# Substitutions in an antibody Fv against endoribonuclease YbeY

The target is YbeY from an Actinomycetes bacterium, a member of a family of metal-dependent endoribonucleases involved in ribosomal RNA maturation. The site spans several strands and the helices and loops beside them, mixing exposed hydrophobic side chains with acidic residues and histidines.

Target sequence: MTIEITNKSGELVPTESVRTLLQNSLTELKLNPECEVNLVFVDIDEMTELHIKWMDEGGPTDVLSFPMDTPADESEAVTLGDIVISPVVAAQQAATAGHSTDHEIFILAAHGLLHILGYDHANASDEKVMFAMQEELVKKYEATA

Starting Fv: VH: QVQLVQSGAEVKKPGSSVKVSCKASGGSIKYYYTSWVRQAPGQGLEWMGWIFLLTGRTNYAQKFQGRVIITADESSNTAYMELNSLKSEDTAVYYCAKAGDLEFSPYHTSTSIDFDIWGQGTMVTVSS VL: DIVLTQTPLSLPVSLGDQASISCRSSQSLLDRYGNNLLHWYLQKPGQSPKLLIYKASNRYSGVPDRFSGSGSGTDFTLKISRVEAEDLGVYFCSQDLSGLIITFGAGTKLELK

Predicted starting complex, target first:
């Protein structure tokens, strides 16, 4: 499996939906399907400790990305990196945003993938591009689920 | 500040295995990369691999692939390196080392492996 | 693997001299964020290595300002403006660019003439 998902959170999570979202996302982004991505669902205590460590950095996201490698071209298969999500935090954000927890988790997974690929939102132009890509990946997945 | 204290020196026979421990204090090993680096007598430094316990990922130098196993135990705050099928050229001082703190921002994540804290080293002698 | 070539391998000095150590990489160490992933360590006799400089030019906490790092891409330099007795030992460079796979230079021994 090129998409490994580990649930250490103690919560029910849409593991297979997230796997399919990430697999589809690799295809949409024109990456070798043998590229590896790991995603770990963590409990609230782990995410809280991480959140505290980074408060000085201008506010953390509720998804963390740990990039490893970037393929030289579409034919190269590499380990892209790891994504860490708290489903409890996702549920809180989903409630505030007015959508389902699963939808929020899909958003966070797509966001994490784009981050490990080097997309960011350091300025308004880059932010628009990254969030548009994020939205399109989730939309396409949900249209076919 | 993080401190790393390693297990004591070992004398091993060829073909056996060794497991060296690296106990951390002053911070959780879950939140940084822990590497193992060795130095044969009179030689340079040789990276063996790392573990990032938060994600459960390990990464090994190609030279040691299949012979080295790096693990960590959150409850004891201890990392381990096991080297199998020992040969005389494995005689070295083995160090554990911590990568510097991760850099995070809401706009991007940057990771680098600069070894800011090192254990005291563990001498492993492989002789018949 | 990315190869780091250090020169010289041995650098005899007198105390108070300026010293300059080179590390050359087989490929660029510049990451997608503009950081050069090249780090410098000092190992004094009988001791563990200690970090001096990270990301080519940033002095680690507690490192005296007589140490400076410079360079970009493939060519990097560590300079010591006035060598002191405590600076003697072996200097290593390292990199971690591709896949977070670490390699070291062979080391440069800074020793008294």
């Amino acid at each position: 499996m090129t998409i490994e998902i580990t649930n250490k959170s103690g919560e029910l999570v849409p593991t297979e939906s997230v796997r399919t979202l990430l697999q589809n996302s690799l295809t949409e982004l024109k990456l070798n399907p043998e590229c590896e991505v790991n995603l770990v669902f963590v409990d609230i205590d782990e995410m809280t400790e991480l959140h505290i460590k980074w408060m000085d950095e201008g506010g953390p996201t509720d998804v963390l990305s740990f990039p490893m490698d970037t393929p030289a071209d579409e034919s190269e298969a590499v380990t892209l990196g790891d994504i860490v999500i708290s489903p409890v935090v996702a549920a809180q954000q989903a409630a505030t945003a007015g959508h389902s927890t699963d939808h929020e988790i899909f958003i966070l997974a797509a966001h994490g993938l784009l981050h490990i690929l080097g997309y960011d939102h350091a300025n308004a132009s880059d932010e628009k591009v990254m969030f548009a890509m994020q939205e399109e990946l989730v939309k396409k997945y949900e249209a076919t689920a | 500040q993080v401190q790393l204290v390693q297990s004591g020196a070992e004398v091993k026979k060829p073909g056996s295995s060794v497991k060296v421990s690296c106990k951390a204090s002053g911070g959780s090993i879950k939140y940084y990369y822990t590497s193992w680096v060795r130095q044969a007598p009179g030689q340079g430094l040789e990276w063996m691999g790392w573990i990032f316990l938060l994600t459960g990922r390990t990464n090994y130098a190609q030279k040691f692939q299949g012979r080295v196993i790096i693990t960590a135990d959150e409850s004891s705050n201890t990392a381990y390196m096991e080297l199998n099928s020992l040969k005389s050229e494995d005689t070295a001082v083995y160090y554990c080392a911590k990568a510097g703190d991760l850099e995070f921002s809401p706009y991007h994540t940057s990771t680098s492996i600069d070894f800011d804290i090192w254990g005291q080293g563990t001498m492993v002698t492989v002789s018949s | 693997d990315i190869v780091l070539t250090q020169t010289p391998l041995s650098l005899p000095v007198s105390l108070g001299d300026q010293a300059s150590i080179s590390c050359r990489s087989s490929q660029s160490l510049l990451d997608r964020y503009g950081n050069n992933l090249l780090h410098w360590y000092l190992q004094k006799p009988g001791q563990s290595p200690k970090l001096l400089i990270y990301k080519a030019s940033n002095r680690y906490s507690g490192v005296p300002d007589r140490f400076s790092g410079s360079g970009s891409g493939t060519d990097f330099t560590l300079k010591i403006s006035r060598v002191e007795a405590e600076d003697l030992g072996v200097y290593f460079c390292s990199q971690d660019l591709s896949g977070l796979i670490i390699t070291f230079g062979a080391g440069t021994k800074l020793e008294l003439k």

All structures and binding effects described here are computed, and none has been measured at the bench. Antibody residues are marked HC (heavy chain) or LC (light chain) and numbered sequentially along each chain; unmarked residues belong to YbeY.

In the starting model, CDR-H1 meets the helix bearing Glu46, Glu49 and Leu50, while CDR-H2 covers Phe66, Met68 and Asp82. CDR-H3 runs along Leu64 to Pro67, and the light chain reaches Met68, Thr70 and Ile116. This design is the first running best.

## Round 1: LC G99I/L100G

The CDR-L3 pair G99I/L100G is predicted to be damaging. It moves a branched side chain back one position: LC Ile99 now rests against Met68, while LC Gly100 gives up most of the leucine's contact with that methionine. The two positions are apparently not interchangeable, perhaps because moving the glycine also alters the loop's flexibility.

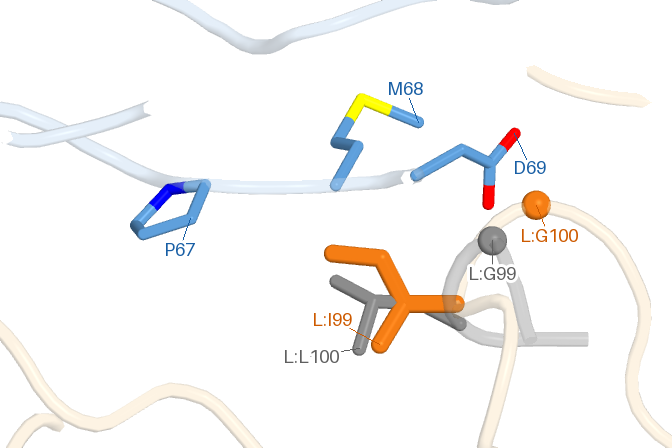
LC G99I/L100G beside Pro67, Met68 and Asp69, with old side chains in gray, new ones in orange and target residues in blue. These views use one predicted model apiece and draw its polar contacts as dashes; the text goes by what most predictions agree on, which may be fewer bonds.

## Round 2: HC N59S/T109I

Predicted affinity is essentially unchanged by N59S/T109I, and the starting design stays. In CDR-H3, HC Ile109 lies against Leu64 and Phe66 and pairs its backbone with that of Ser65, where the threonine contacts Ser65 and Pro67. HC Ser59 loses a marginal contact with Met68. Elsewhere, HC Tyr107 gains contacts while some packing on Phe66 and Met68 disappears, so gains and losses may cancel.

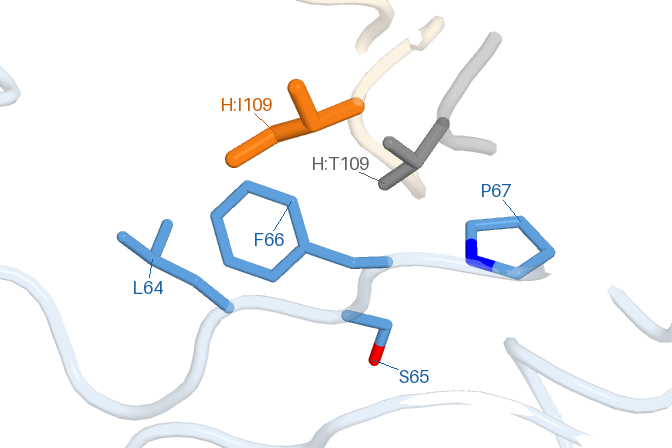
HC T109I alongside Leu64, Ser65, Phe66 and Pro67.

## Round 3: HC T55N/R57N

With T55N/R57N in CDR-H2, the modelled interaction gets much weaker. Both original residues engage Asp82, HC Thr55 by a hydrogen bond and HC Arg57 by a salt bridge. The variant cannot be placed reliably on the target, so its contacts are unknown. Asparagine has neither the charge nor the reach of arginine, which could contribute.

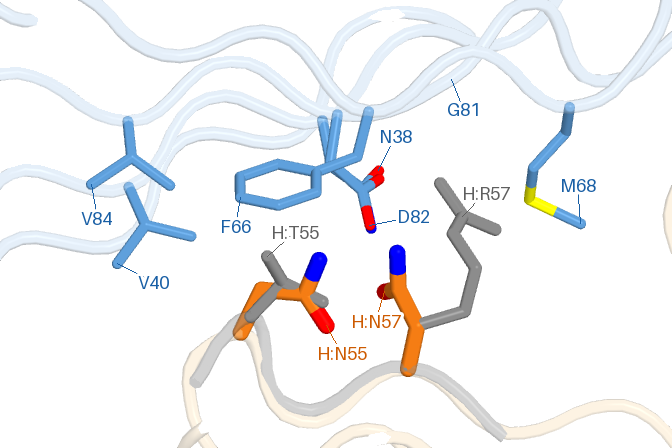
HC T55N/R57N laid onto the earlier pose, near Val40, Met68 and Asp82.

## Round 4: HC Y31P/R57G

Predicted affinity decreases sharply with Y31P/R57G, and again no trustworthy pose emerges. Proline removes the CDR-H1 tyrosine that hydrogen-bonds to Glu49 and lies against Leu50 and Lys53, while glycine removes the charged partner of Asp82. Loss of HC Arg57 is shared with the previous round, which suggests that it matters, although neither round isolates it.

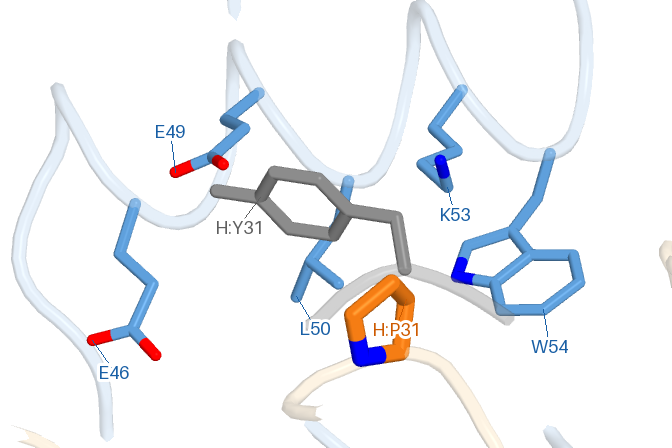
HC Y31P facing Glu49, Leu50 and Lys53.

## Round 5: HC T111I and LC L100I

Combining HC T111I with LC L100I weakens the modelled interaction. HC residue 111 only grazes Pro67 in either form, and LC Ile100 keeps the Met68 contact while adding Asp69. These local contacts do not explain the decline. Farther away, HC Tyr31 loses its hydrogen bond to Glu49 and HC Leu54 leaves Phe66, possibly outweighing new contacts with Trp54.

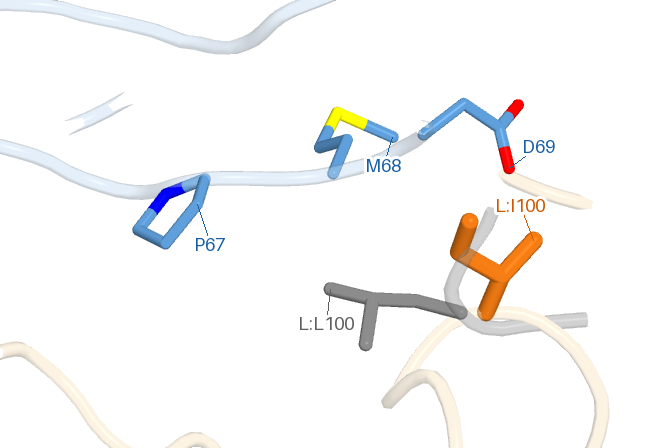
LC L100I next to Pro67, Met68 and Asp69.

## Round 6: HC L54F/H108V

L54F/H108V is predicted to be advantageous and becomes the running best. In CDR-H2, HC Phe54 retains the leucine's contacts with Leu50 and Phe66 and extends to Glu46 and Val84, spanning helix and strands. In CDR-H3, HC Val108 settles against Pro67 and His115, whereas the histidine only brushes His115 and Asp120. Neighbouring HC Tyr107 also gains Pro60 and Val63. Both substitutions plausibly improve nonpolar packing, and their contributions cannot be separated here.

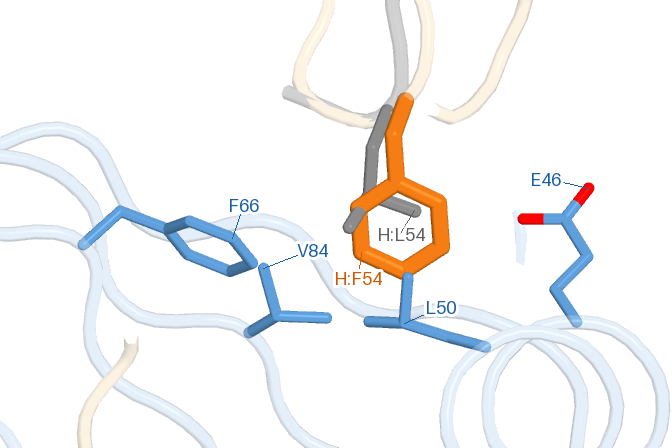
HC L54F among Glu46, Leu50, Phe66 and Val84.

## Round 7: HC L53H/F54L

L53H/F54L brings a large decrease in predicted affinity. The restored HC Leu54 still reaches Glu46, Phe66 and Val84 but no longer Leu50. HC residue 53 makes only glancing contact with Lys8 before and after. Losing the phenyl ring may cost packing, and a polar histidine may unsettle CDR-H2, but the contacts alone hardly account for so large an effect.

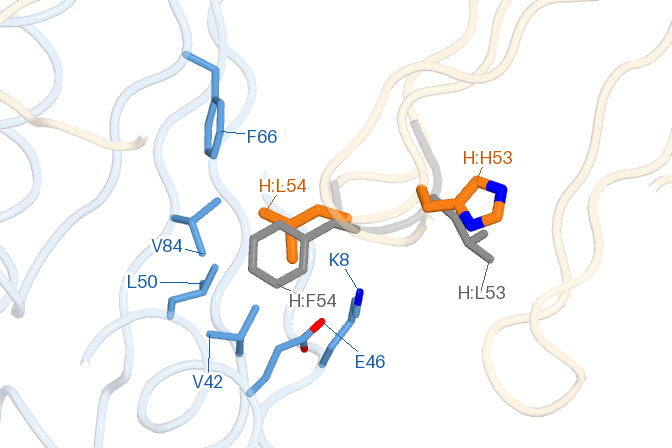
HC L53H/F54L with Lys8, Glu46, Leu50, Phe66 and Val84.

## Round 8: LC R32I/Y33F

In CDR-L1, R32I/Y33F is predicted to be strongly damaging. LC Arg32 lies against Pro67 and Gly118 and hydrogen-bonds to the backbone of Ile116; isoleucine scarcely reaches this region. LC Phe33 gains packing on Pro67 and His121, where the tyrosine has little contact. Arginine suits the exposed carbonyls at a helix end, so the likely reading is that extra hydrophobic contact cannot replace that polar anchor.

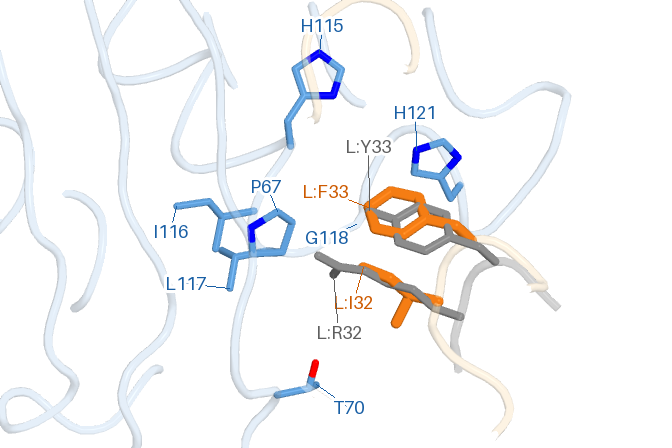
LC R32I/Y33F near Pro67, Ile116, Gly118 and His121.

## Round 9: HC Y31V/Y107N

Y31V/Y107N is predicted to be tolerated, without displacing the running best. HC Val31 keeps contact with Glu49 and Leu50 but loses the hydrogen bond. HC Asn107 gives up the tyrosine's packing on His111, His115 and His121, yet retains Pro60 and the backbone bond to Ser65, and adds a hydrogen bond to the Val63 backbone. That bond and a new salt bridge from HC Lys30 to Glu49 may compensate for the missing rings.

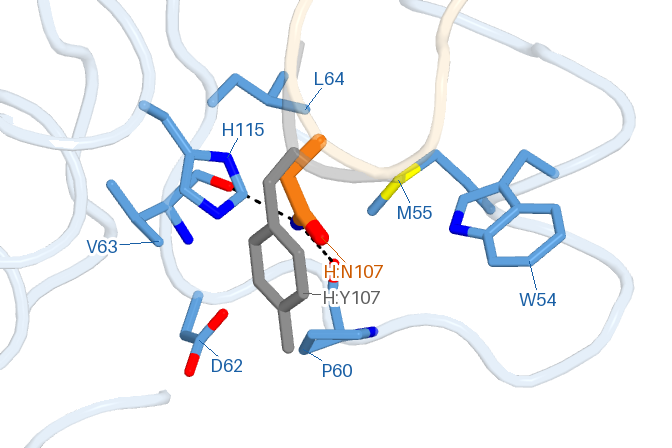
HC Y107N beside Pro60, Val63 and His115.

## Round 10: HC F52L/T55D

The modelled interaction gets far weaker with F52L/T55D, leaving no dependable pose to inspect. In the running best, both CDR-H2 residues touch Phe66, and HC Thr55 hydrogen-bonds to Asp82. Leucine would remove an aromatic partner for Phe66, and aspartate would put a negative charge beside Asp82. Either could be responsible.

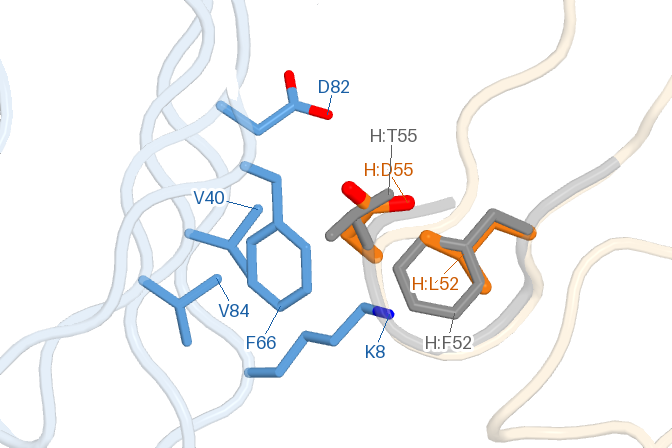
HC F52L/T55D laid onto the earlier pose, near Val40, Phe66 and Asp82.

## Round 11: HC F54L/T109V

F54L/T109V leaves predicted affinity about level and is not carried forward. HC Leu54 loses the ring's contact with Val84, while HC Val109 adds Leu64 and preserves the threonine's Phe66 contact and backbone bond to Ser65. A loss at one position may offset a gain at the other, or both may be nearly neutral. Either way, the result suggests that HC L53H contributes to the drop in round 7.

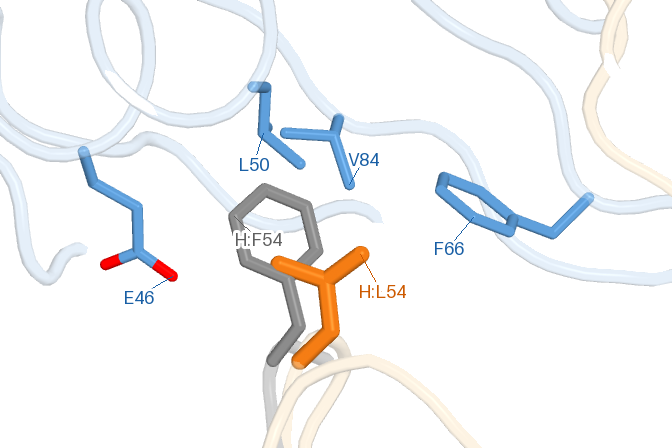
HC F54L against Glu46, Leu50, Phe66 and Val84.

## Round 12: HC Y107H and LC L100I

Predicted affinity decreases when HC Y107H joins LC L100I. HC His107 keeps Val63 and the Ser65 backbone bond and hydrogen-bonds to Asp62, but loses Pro60 and the target's histidines. LC Ile100 makes closer contact with Met68 and Asp69. Since asparagine also loses the histidines without a net penalty, and LC L100I appears in another weakened variant, the blame need not lie with the tyrosine's removal.

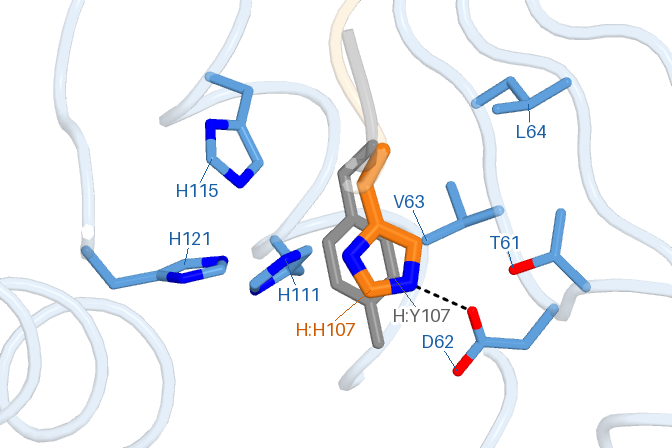
HC Y107H with Asp62, Val63, His111, His115 and His121.

## Round 13: HC D101S/F104W

The CDR-H3 substitutions D101S/F104W are predicted to be severely damaging. HC residue 101 has no persistent target contact in either form. HC Phe104 sits against Leu50, Trp54 and Leu64, whereas the tryptophan keeps Leu50 and moves toward Phe66, Asp82 and Val84. The whole pose shifts, separating HC Trp50 from Met68, HC Phe52 from Phe66 and HC Phe54 from Leu50. The indole may be too bulky for the original arrangement, though an effect of the serine on loop shape is also possible.

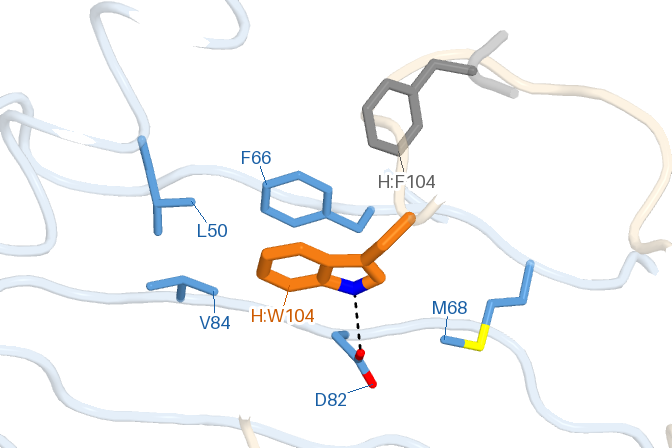
HC F104W near Leu50, Phe66, Asp82 and Val84, with the old binder laid onto the new pose.

## Round 14: HC T55V/T109V

With T55V/T109V the modelled interaction gets stronger, giving a new running best. Each substitution replaces a hydroxyl with a methyl group at nearly constant size. HC Val55 loses the hydrogen bond to Asp82 but stays against Asp82 and Phe66, and its backbone bonds to Asn38. HC Val109 again adds Leu64 while holding Phe66 and the Ser65 backbone. The surface around Phe66 seems to prefer nonpolar neighbours, although the gain can only be assigned to the pair.

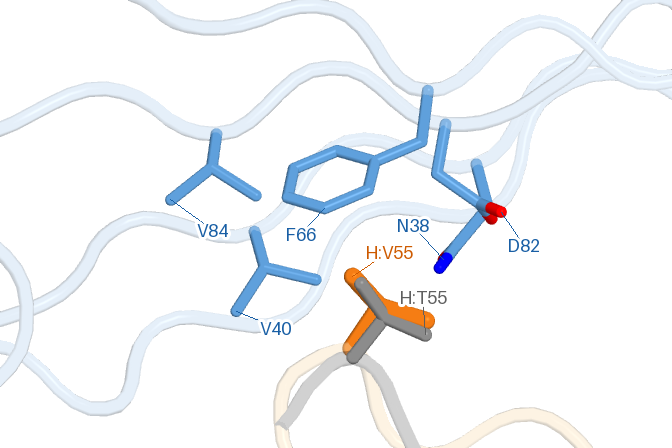
HC T55V among Asn38, Val40, Phe66 and Asp82.

## Round 15: HC Y107D/I113G

Y107D/I113G causes a steep decrease in predicted affinity. HC Asp107 keeps the Ser65 backbone bond and contact with His115, but sheds the tyrosine's other packing and brings its carboxylate close to Asp62. Charge repulsion is a plausible cost. HC residue 113 makes no stable target contact, so any effect of the glycine is probably indirect, perhaps through a looser CDR-H3.

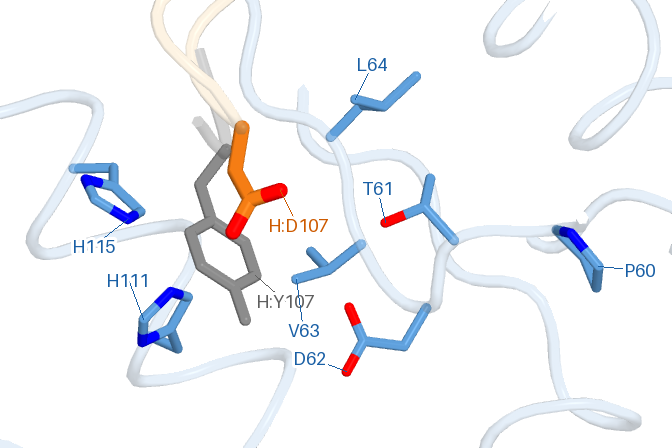
HC Y107D near Pro60, Asp62, Val63 and His115.

## Round 16: HC Y107D and LC S98T

Pairing HC Y107D with LC S98T is predicted to be damaging. Here HC Asp107 hydrogen-bonds to His111 and His115 in place of the ring's broad packing, and LC Thr98 in CDR-L3 makes firmer contact with Asp69. HC Arg57 also loses packing against Asp82. The decline is milder than in round 15, which could reflect the different setting of the carboxylate or the retention of HC Ile113.

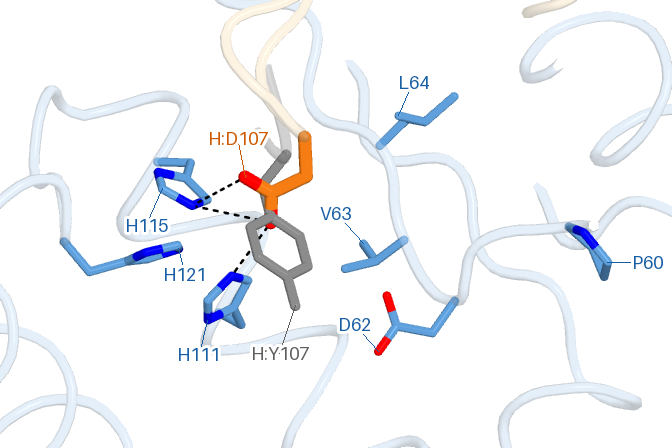
HC Y107D with Asp62, His111, His115 and His121.

## The resulting design: HC L54F/T55V/H108V/T109V

The overall best is the round 14 design, which includes the round 6 substitutions and leaves the light chain unchanged. Its predicted interaction is far stronger than that of the starting Fv, and its interface is modelled with confidence.

Final Fv: VH: QVQLVQSGAEVKKPGSSVKVSCKASGGSIKYYYTSWVRQAPGQGLEWMGWIFLFVGRTNYAQKFQGRVIITADESSNTAYMELNSLKSEDTAVYYCAKAGDLEFSPYVVSTSIDFDIWGQGTMVTVSS VL: DIVLTQTPLSLPVSLGDQASISCRSSQSLLDRYGNNLLHWYLQKPGQSPKLLIYKASNRYSGVPDRFSGSGSGTDFTLKISRVEAEDLGVYFCSQDLSGLIITFGAGTKLELK

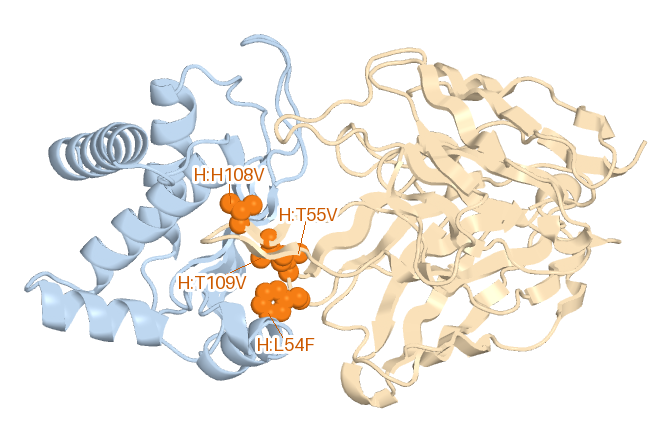
The final complex, with YbeY in pale blue, the Fv in pale orange and the side chains that differ from the start as orange spheres.

## What YbeY wants from a binder

The predictions favor close nonpolar packing over Leu50, Leu64, Phe66, Pro67 and Val84. The best model supplies phenylalanines at HC 52, 54 and 104 and compact valines at HC 55, 108 and 109, while HC 107 and 109 pair their backbones with Ser65. Tyrosine at HC 107 covers the target's histidines, although asparagine is tolerated there alongside valine at HC 31.

Around this core, the predictions favor keeping two long, positively charged side chains: HC Arg57 against Asp82 and LC Arg32 at the Ile116 backbone. They disfavor aspartate at HC 55 or 107, near the target's own acids, and tryptophan at HC 104. Variants with histidine at HC 53 or a replacement for LC Leu100 also fare poorly. Because every substitution is tested with a partner, these preferences for individual positions remain inferences.